The target was the Smr domain-containing protein from a Spirochaetota bacterium.

Target sequence: MIKGNTDNSDEYIIIELSDTIDLHCFHPKDIKGILDEFLDNALTKRYKKVEIIHGKGKSVNKSIVHNYLKQDPRIINFFDKPGNWGTTVVILKNGE

Starting minibinder sequence: DLLRKLQSLILRFIFRFGRRNGDKLIFKKSDMREFVRLFKENGINISLDDADEFFEELKSEAGKNIQEILFNGKFMENLLKKISQ

The predicted pose of the binder on its target:
Amino acid sequence: MIKGNTDNSDEYIIIELSDTIDLHCFHPKDIKGILDEFLDNALTKRYKKVEIIHGKGKSVNKSIVHNYLKQDPRIINFFDKPGNWGTTVVILKNGE
Amino acid sequence: DLLRKLQSLILRFIFRFGRRNGDKLIFKKSDMREFVRLFKENGINISLDDADEFFEELKSEAGKNIQEILFNGKFMENLLKKISQ
Repeated sequence: MIKGNTDNSDEYIIIELSDTIDLHCFHPKDIKGILDEFLDNALTKRYKKVEIIHGKGKSVNKSIVHNYLKQDPRIINFFDKPGNWGTTVVILKNGE
Repeated sequence: DLLRKLQSLILRFIFRFGRRNGDKLIFKKSDMREFVRLFKENGINISLDDADEFFEELKSEAGKNIQEILFNGKFMENLLKKISQ
């Protein structure tokens, strides 16, 4: 058995990353912590652009997301997705 | 709202402790120690044995993205049952 070990019992899980995260159903107090981690991963993966779904209308989550993005020096710019006010497009500094 | 709290904790665990490999995050079974620690910090005690069971449940979700796991997977359903007692 040459490679009968595909490292048997190196048990791990693989989860697909996305350049989009949906935060619309999360409690406002959790948004910042999730954003910290999501954006750190996106920058490490060298994503140039990501999308954050926070919900339409007078979403408290939208306000929290936008306030966070204004303060994060890793963000070049952000704006409402055309035709979809429930989503914010974020342009990342480490996009080259 | 316990379900939403659990979902946020799973997201934070995945993004904080996942090892990056291209478009994927990779977790080892030993990472479940951090899972337990993160939950305890947020007021939820789970045993390491229970966390190991959750790891096996997450393995059945392998290849999915995080949104599929949080909103369409049995993993969150089972986690909620266990935590709710």

Every structure and every effect on binding described here was a computational prediction, and none was measured.

Glutamine in place of Arg20, in the binder's first strand, left predicted binding where it was. Arginine had hydrogen-bonded to the target's Asn41 and rested against Thr44 and Lys45. The shorter, neutral glutamine gave up that bond but kept the other neighbors and added the target's Leu17, apparently an even trade. The starting design remained the parent, the best design so far and the basis for the next mutant.

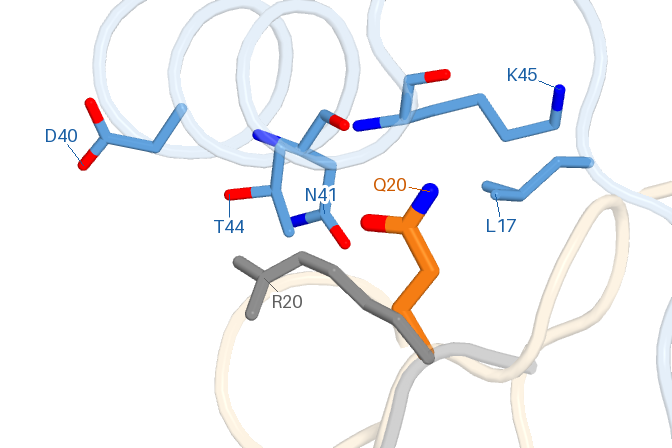
Glutamine (orange) in place of Arg20 (gray), with target residues Leu17, Asp40, Asn41, Thr44 and Lys45 in blue. Only one of the repeated predictions is pictured each time, with dashes for its possible hydrogen bonds; a bond that most other predictions lack is treated as absent in the text.

With valine in place of Ile26 in the second strand and leucine in place of Gln67 in the fourth helix, predicted binding went down. Ile26 had lain against the target's Tyr12, while Gln67 only grazed its Ile21 and Asp22. The mutant could not be placed reliably on the target and was dropped. A smaller strand side chain or the loss of a polar group could have been responsible.

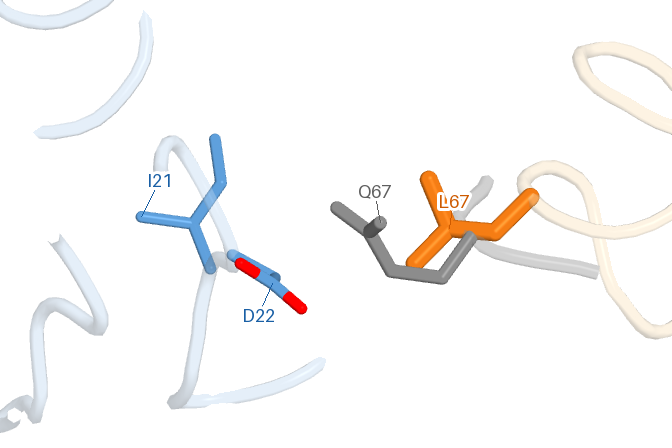
Leucine in place of Gln67, laid onto the parent's pose, with target residues Ile21 and Asp22.

Consider phenylalanine in place of Ile26 and leucine in place of Glu56 in the third helix, which together tended to leave modelled binding alone. The ring reached the target's Ile14 as well as Tyr12. Leucine removed a negative charge near the target's Glu11 but found no lasting contact. Both changes looked chemically sensible, yet the pair brought no clear gain and was not kept.

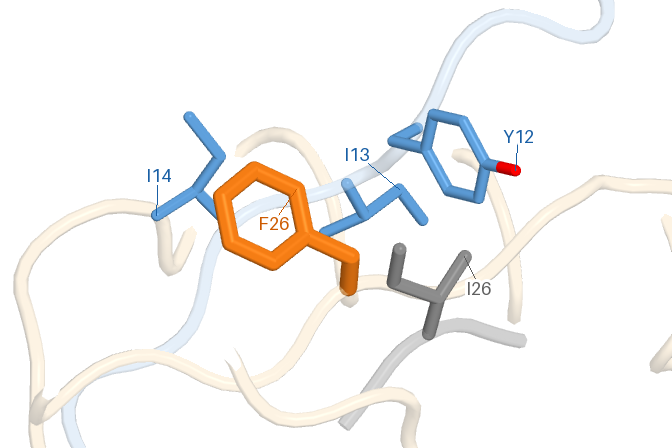
Phenylalanine in place of Ile26, with target residues Tyr12, Ile13 and Ile14.

The mutant with tyrosine in place of Arg16 in the first helix and arginine in place of Lys29 in the second was expected to bind less tightly than the parent. Arg16 had formed a salt bridge with the target's Glu37, and Lys29 a backbone hydrogen bond with its Glu11. No dependable pose emerged, and the parent stood. Tyrosine cannot supply a positive charge, making the salt bridge a plausible but unproven cause.

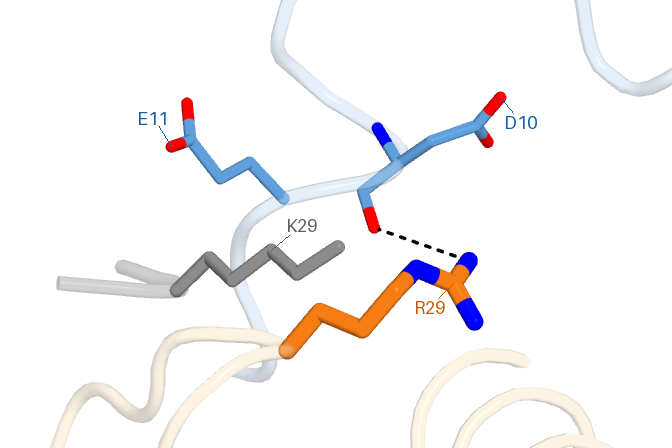
Arginine in place of Lys29, with target residues Asp10 and Glu11.

Arginine in place of Lys24, when put into the parent's second strand, left computed binding about the same. It still lay against the target's Ile14 and Glu16, but lysine's salt bridge to Glu16 disappeared, as did some packing by the binder's Arg16 and Asn65. Conserving a charge did not conserve its pairing, and lysine was retained.

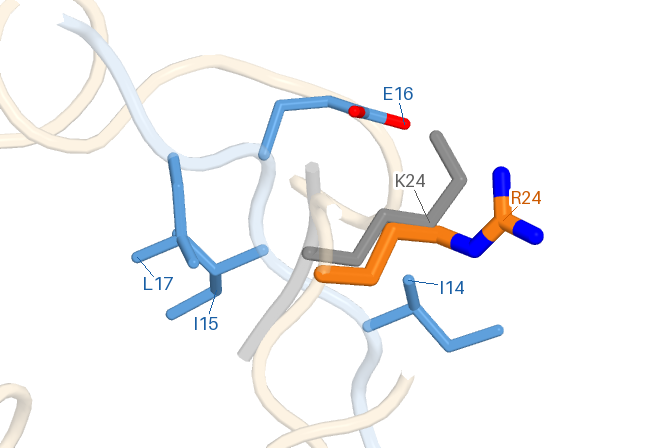
Arginine in place of Lys24, with target residues Ile14, Ile15, Glu16 and Leu17.

With glutamate in place of Phe71 in the fourth helix, predicted binding went up. Phenylalanine had packed against the target's Cys25 and Phe26, whereas glutamate sat near the like charge of its Asp22, so these contacts did not explain the gain. The binder's Gln67, however, acquired a hydrogen bond to the backbone of Asp22, suggesting that the helix had settled more favorably. This mutant became the parent.

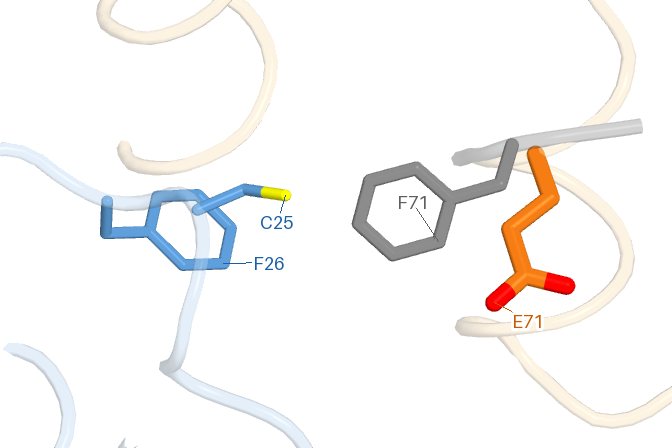
Glutamate in place of Phe71, with target residues Cys25 and Phe26.

Consider lysine in place of Leu11 in the first helix and valine in place of Lys59 in the third, which greatly worsened modelled binding. Leu11 had nestled against the target's Phe26 and Ile34, and Lys59 had touched its Ile13 and formed a salt bridge with its Glu11. The mutant had no trustworthy pose and was discarded. Burying a charge among hydrophobic residues is usually costly, though losing the salt bridge may also have mattered.

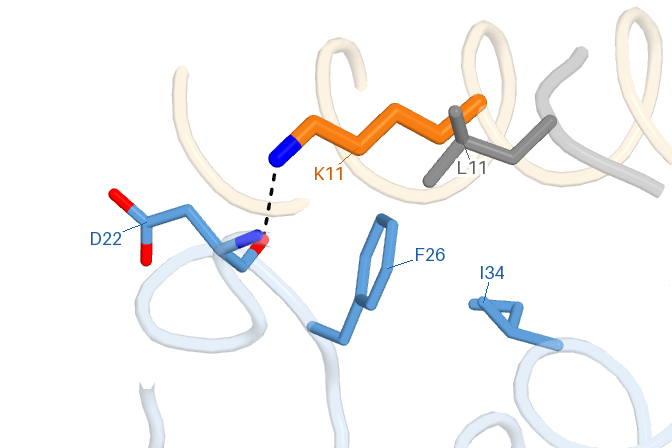
Lysine in place of Leu11, with target residues Asp22, Phe26 and Ile34.

The mutant with alanine in place of Phe55 in the third helix and leucine in place of Lys64 in the following loop was predicted to bind less tightly than the parent. Phe55 had covered the target's Glu11, Tyr12 and Ile13, while Lys64 bonded backbone to backbone with its Glu16. The new arrangement was too uncertain to distinguish lost packing from a disturbed loop, and neither substitution went forward.

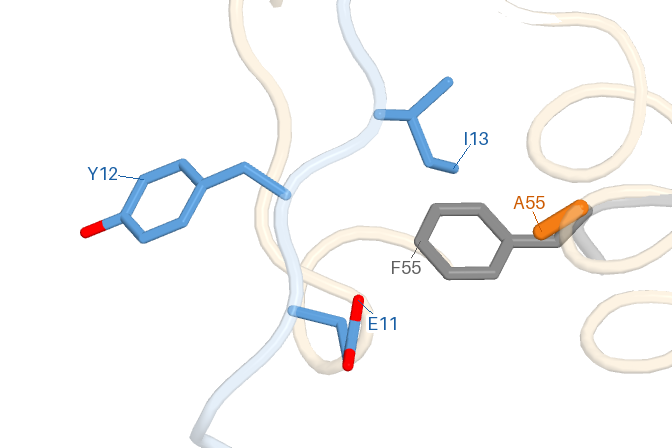
Alanine in place of Phe55, with target residues Glu11, Tyr12 and Ile13.

Leucine in place of Phe15 in the first helix and methionine in place of Phe27 in the second strand left predicted binding where it was. Leucine held on to the target's Glu37 and Phe38 but no longer reached Ile21. Methionine preserved the backbone bond to the target's Ile13 but lost its Ile15, which the binder's Ile14 and Ile69 now touched, perhaps in compensation. The parent was unchanged.

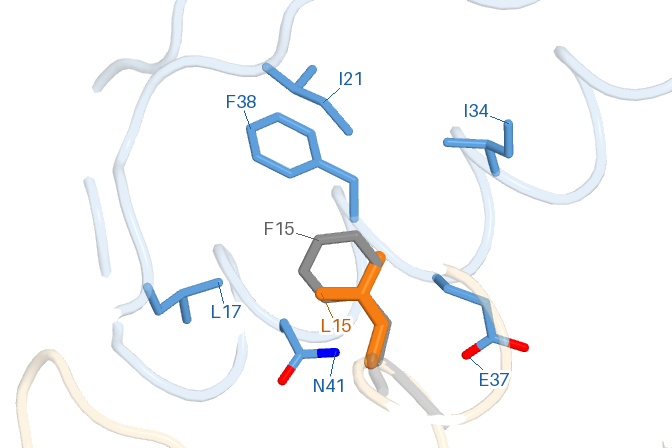
Leucine in place of Phe15, with target residues Leu17, Ile21, Ile34, Glu37, Phe38 and Asn41.

With tyrosine in place of Phe55, computed binding stayed put. Of the target's Glu11, Tyr12 and Ile13, the new ring touched only the last, and the binder's Lys29 and Lys59 also lost their links to Glu11. This suggested that contacts with Glu11 contributed little. Tyrosine was not adopted.

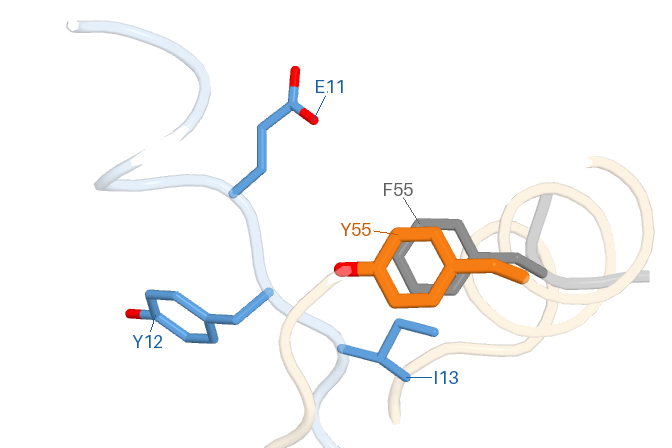
Tyrosine in place of Phe55, with target residues Glu11, Tyr12 and Ile13.

Consider glutamine in place of Arg20 together with alanine in place of Leu25 in the second strand, which greatly improved predicted binding. Glutamine exchanged arginine's contacts with the target's Thr44 and Lys45 for a hydrogen bond to Asn41. Alanine kept leucine's backbone bond to the target's Ile15 and its packing against Leu17. Elsewhere, the binder's Asp23 gained a hydrogen bond to the target's Tyr47, and the binder's Ile66 a backbone bond to the target's Glu16. Perhaps the smaller side chain let the chains fit more closely. Glutamine alone had been neutral in an earlier parent, pointing to alanine or the combination, and both passed into the new parent.

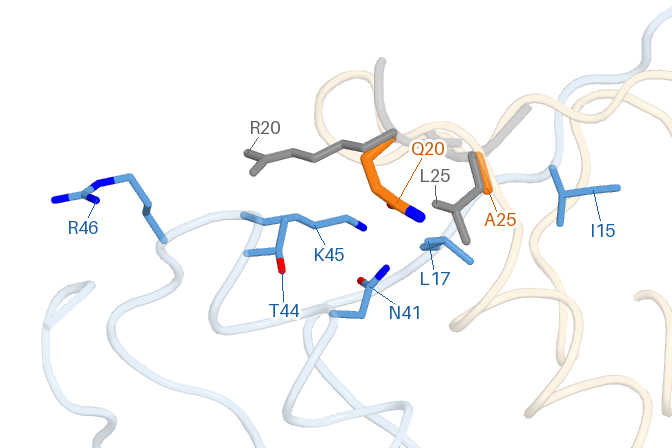
Alanine in place of Leu25 and glutamine in place of Arg20, with target residues Ile15, Leu17, Asn41, Thr44, Lys45 and Arg46.

The mutant with leucine in place of Lys5 and tyrosine in place of Arg12, both in the first helix, was expected to bind far less tightly than the parent. Lys5 had just brushed the target's Asp30, and Arg12 had stretched across its Gly33, Ile34 and Glu37. With no reliable pose, the cause remained open: a rigid ring may have fitted poorly, or the helix may have lost too much positive charge beside acidic residues. The pair was set aside.

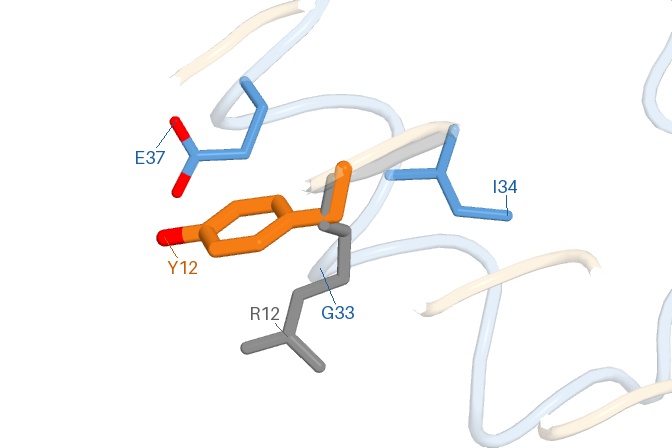
Tyrosine in place of Arg12, laid onto the parent's pose, with target residues Gly33, Ile34 and Glu37.

Isoleucine in place of Phe27 and serine in place of the loop residue Ala62, when put into the parent, shifted modelled binding favorably. Isoleucine kept the backbone bond and packing with the target's Ile13 while letting go of Ile15. Where alanine had scarcely reached the target's Ile14, serine hydrogen-bonded to its backbone, and the binder's Ser30 gained a bond to the target's Asp10. The added hydroxyl offered a reasonable explanation, but neither substitution was tested alone. Both were carried forward.

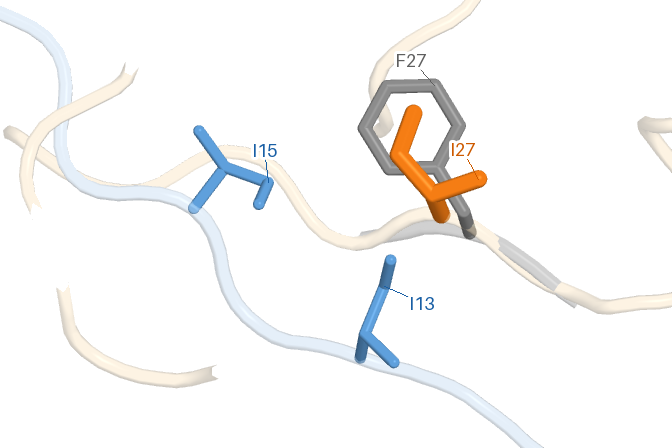
Isoleucine in place of Phe27, with target residues Ile13 and Ile15.

With threonine in place of Lys28 in the second strand and aspartate in place of Glu57 in the third helix, predicted binding fell sharply. Lysine had rested against the target's Asp10, whereas threonine only skimmed its Asn8, Glu11 and Tyr12. Position 57 made no consistent contact in either form. The binder's Ser30 lost its bond to Asp10, and its Phe15 lost packing with the target's Ile21 and a hydrogen bond to Asn41, hinting at a wider shift in fit. The parent was kept.

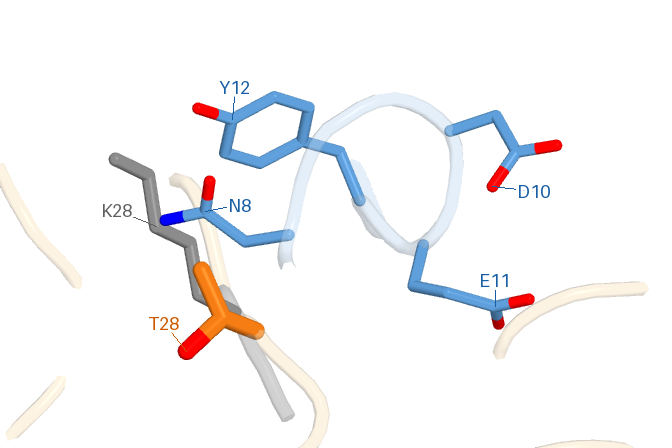
Threonine in place of Lys28, with target residues Asn8, Asp10, Glu11 and Tyr12.

Consider alanine in place of Ser8 in the first helix and leucine in place of Ile66 in the fourth, which tended to leave computed binding alone. Alanine met the target's Phe26, Asp30 and Ile34 as serine had. Leucine likewise preserved packing against the target's Ile15 and Leu17 and the backbone bond to Glu16. Side chains of similar size seemed interchangeable here, and the parent stayed.

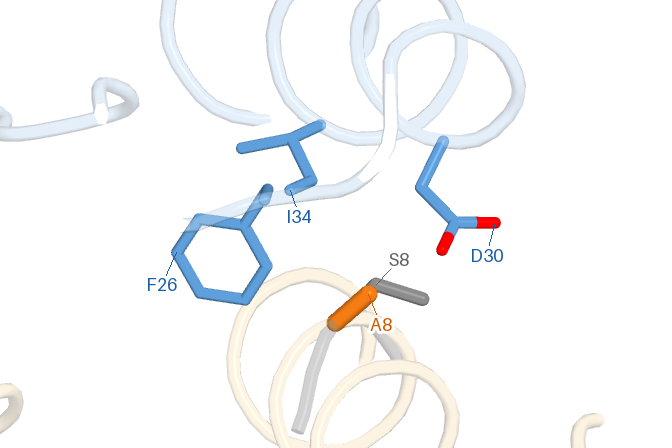
Alanine in place of Ser8, with target residues Phe26, Asp30 and Ile34.

The mutant with phenylalanine in place of Lys24 was predicted to bind about as well as the parent. The ring spread over the target's Ile14, Ile15 and Glu16 but gave up the salt bridge to Glu16, and the binder's Gln20 lost its bond to the target's Asn41. Extra packing may have balanced the polar losses. Lysine again remained.

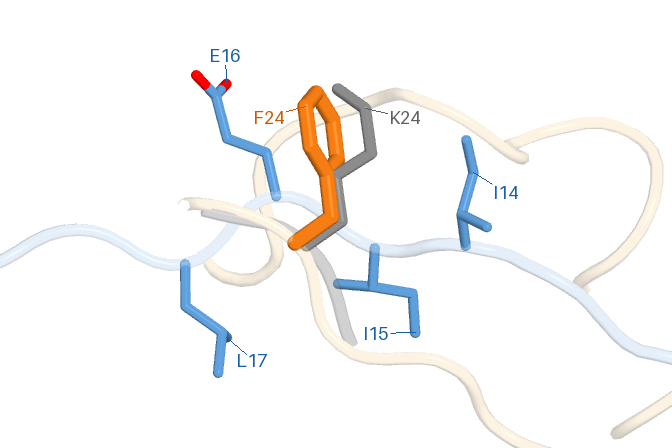
Phenylalanine in place of Lys24, with target residues Ile14, Ile15, Glu16 and Leu17.

Arginine in place of Lys5, isoleucine in place of Arg12 and aspartate in place of Phe55 together shifted predicted binding favorably. Where lysine had hardly reached the target's Asp30, arginine formed a salt bridge with it and lay against His27 and Lys29, despite the latter's like charge. Isoleucine maintained the packing against the target's Gly33, Ile34 and Glu37, while aspartate kept only a glancing contact with its Ile13. The binder's Arg4 and Gln7 gained packing along the target's Cys25 to His27 loop, although its own Ser8 and Phe15 lost some. A better anchored first helix may have outweighed the missing ring, but the effects could not be separated. All three substitutions were kept.

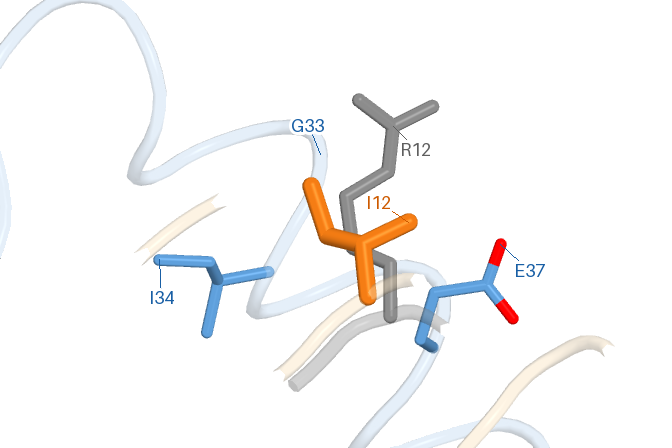
Isoleucine in place of Arg12, with target residues Gly33, Ile34 and Glu37.

That mutant was the best design overall, with a confidently modelled interface and far better predicted binding than the start. It had acquired Arg5, Ile12, Gln20, Ala25, Ile27, Asp55, Ser62 and Glu71.

Final sequence: DLLRRLQSLILIFIFRFGRQNGDKAIIKKSDMREFVRLFKENGINISLDDADEFDEELKSESGKNIQEILENGKFMENLLKKISQ

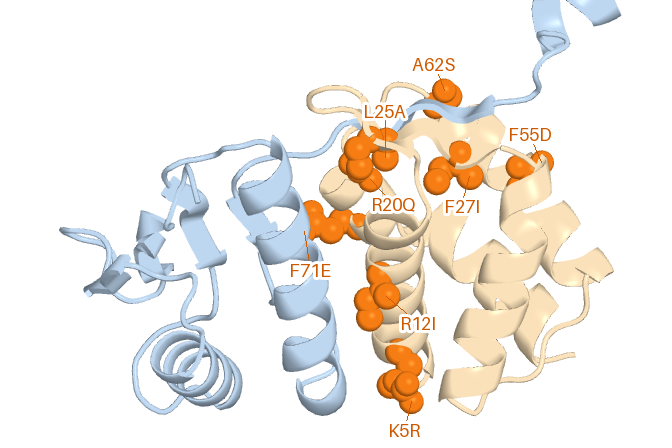
The final complex, with the target in pale blue, the binder in pale orange and side chains that differ from the start as orange spheres.

The predictions favored a binder that gripped the target's Ile13 to Leu17 stretch through backbone hydrogen bonds, supplied by binder positions 23, 25, 27, 63, 64 and 66. Around these bonds, the best combination had a small residue at 25, aliphatic side chains at 27 and 66, and serine at 62. Position 24 accepted lysine, arginine or phenylalanine. Polar residues suited the margins, with Gln20 bonding to the target's Asn41 and Lys45, Gln67 bonding to the backbone of its Asp22, and glutamate preferred over phenylalanine at binder position 71.

Along the binder's first helix, the predictions favored hydrophobic side chains at 11, 12 and 15 against the target surface around Phe26, Ile34 and Phe38, flanked by arginines at 5 and 16 that paired with the target's Asp30 and Glu37. The unfavorable substitutions all came in pairs, so each was only a suspect. Alanine at 55, for example, appeared in a poorer mutant, yet the best design needed no ring there. With that caution, the predictions argued most against combinations that put a charge at binder position 11, placed tyrosine at 12 while removing the charge at 5, shortened Lys28 and Glu57, or gave up the salt bridge at 16.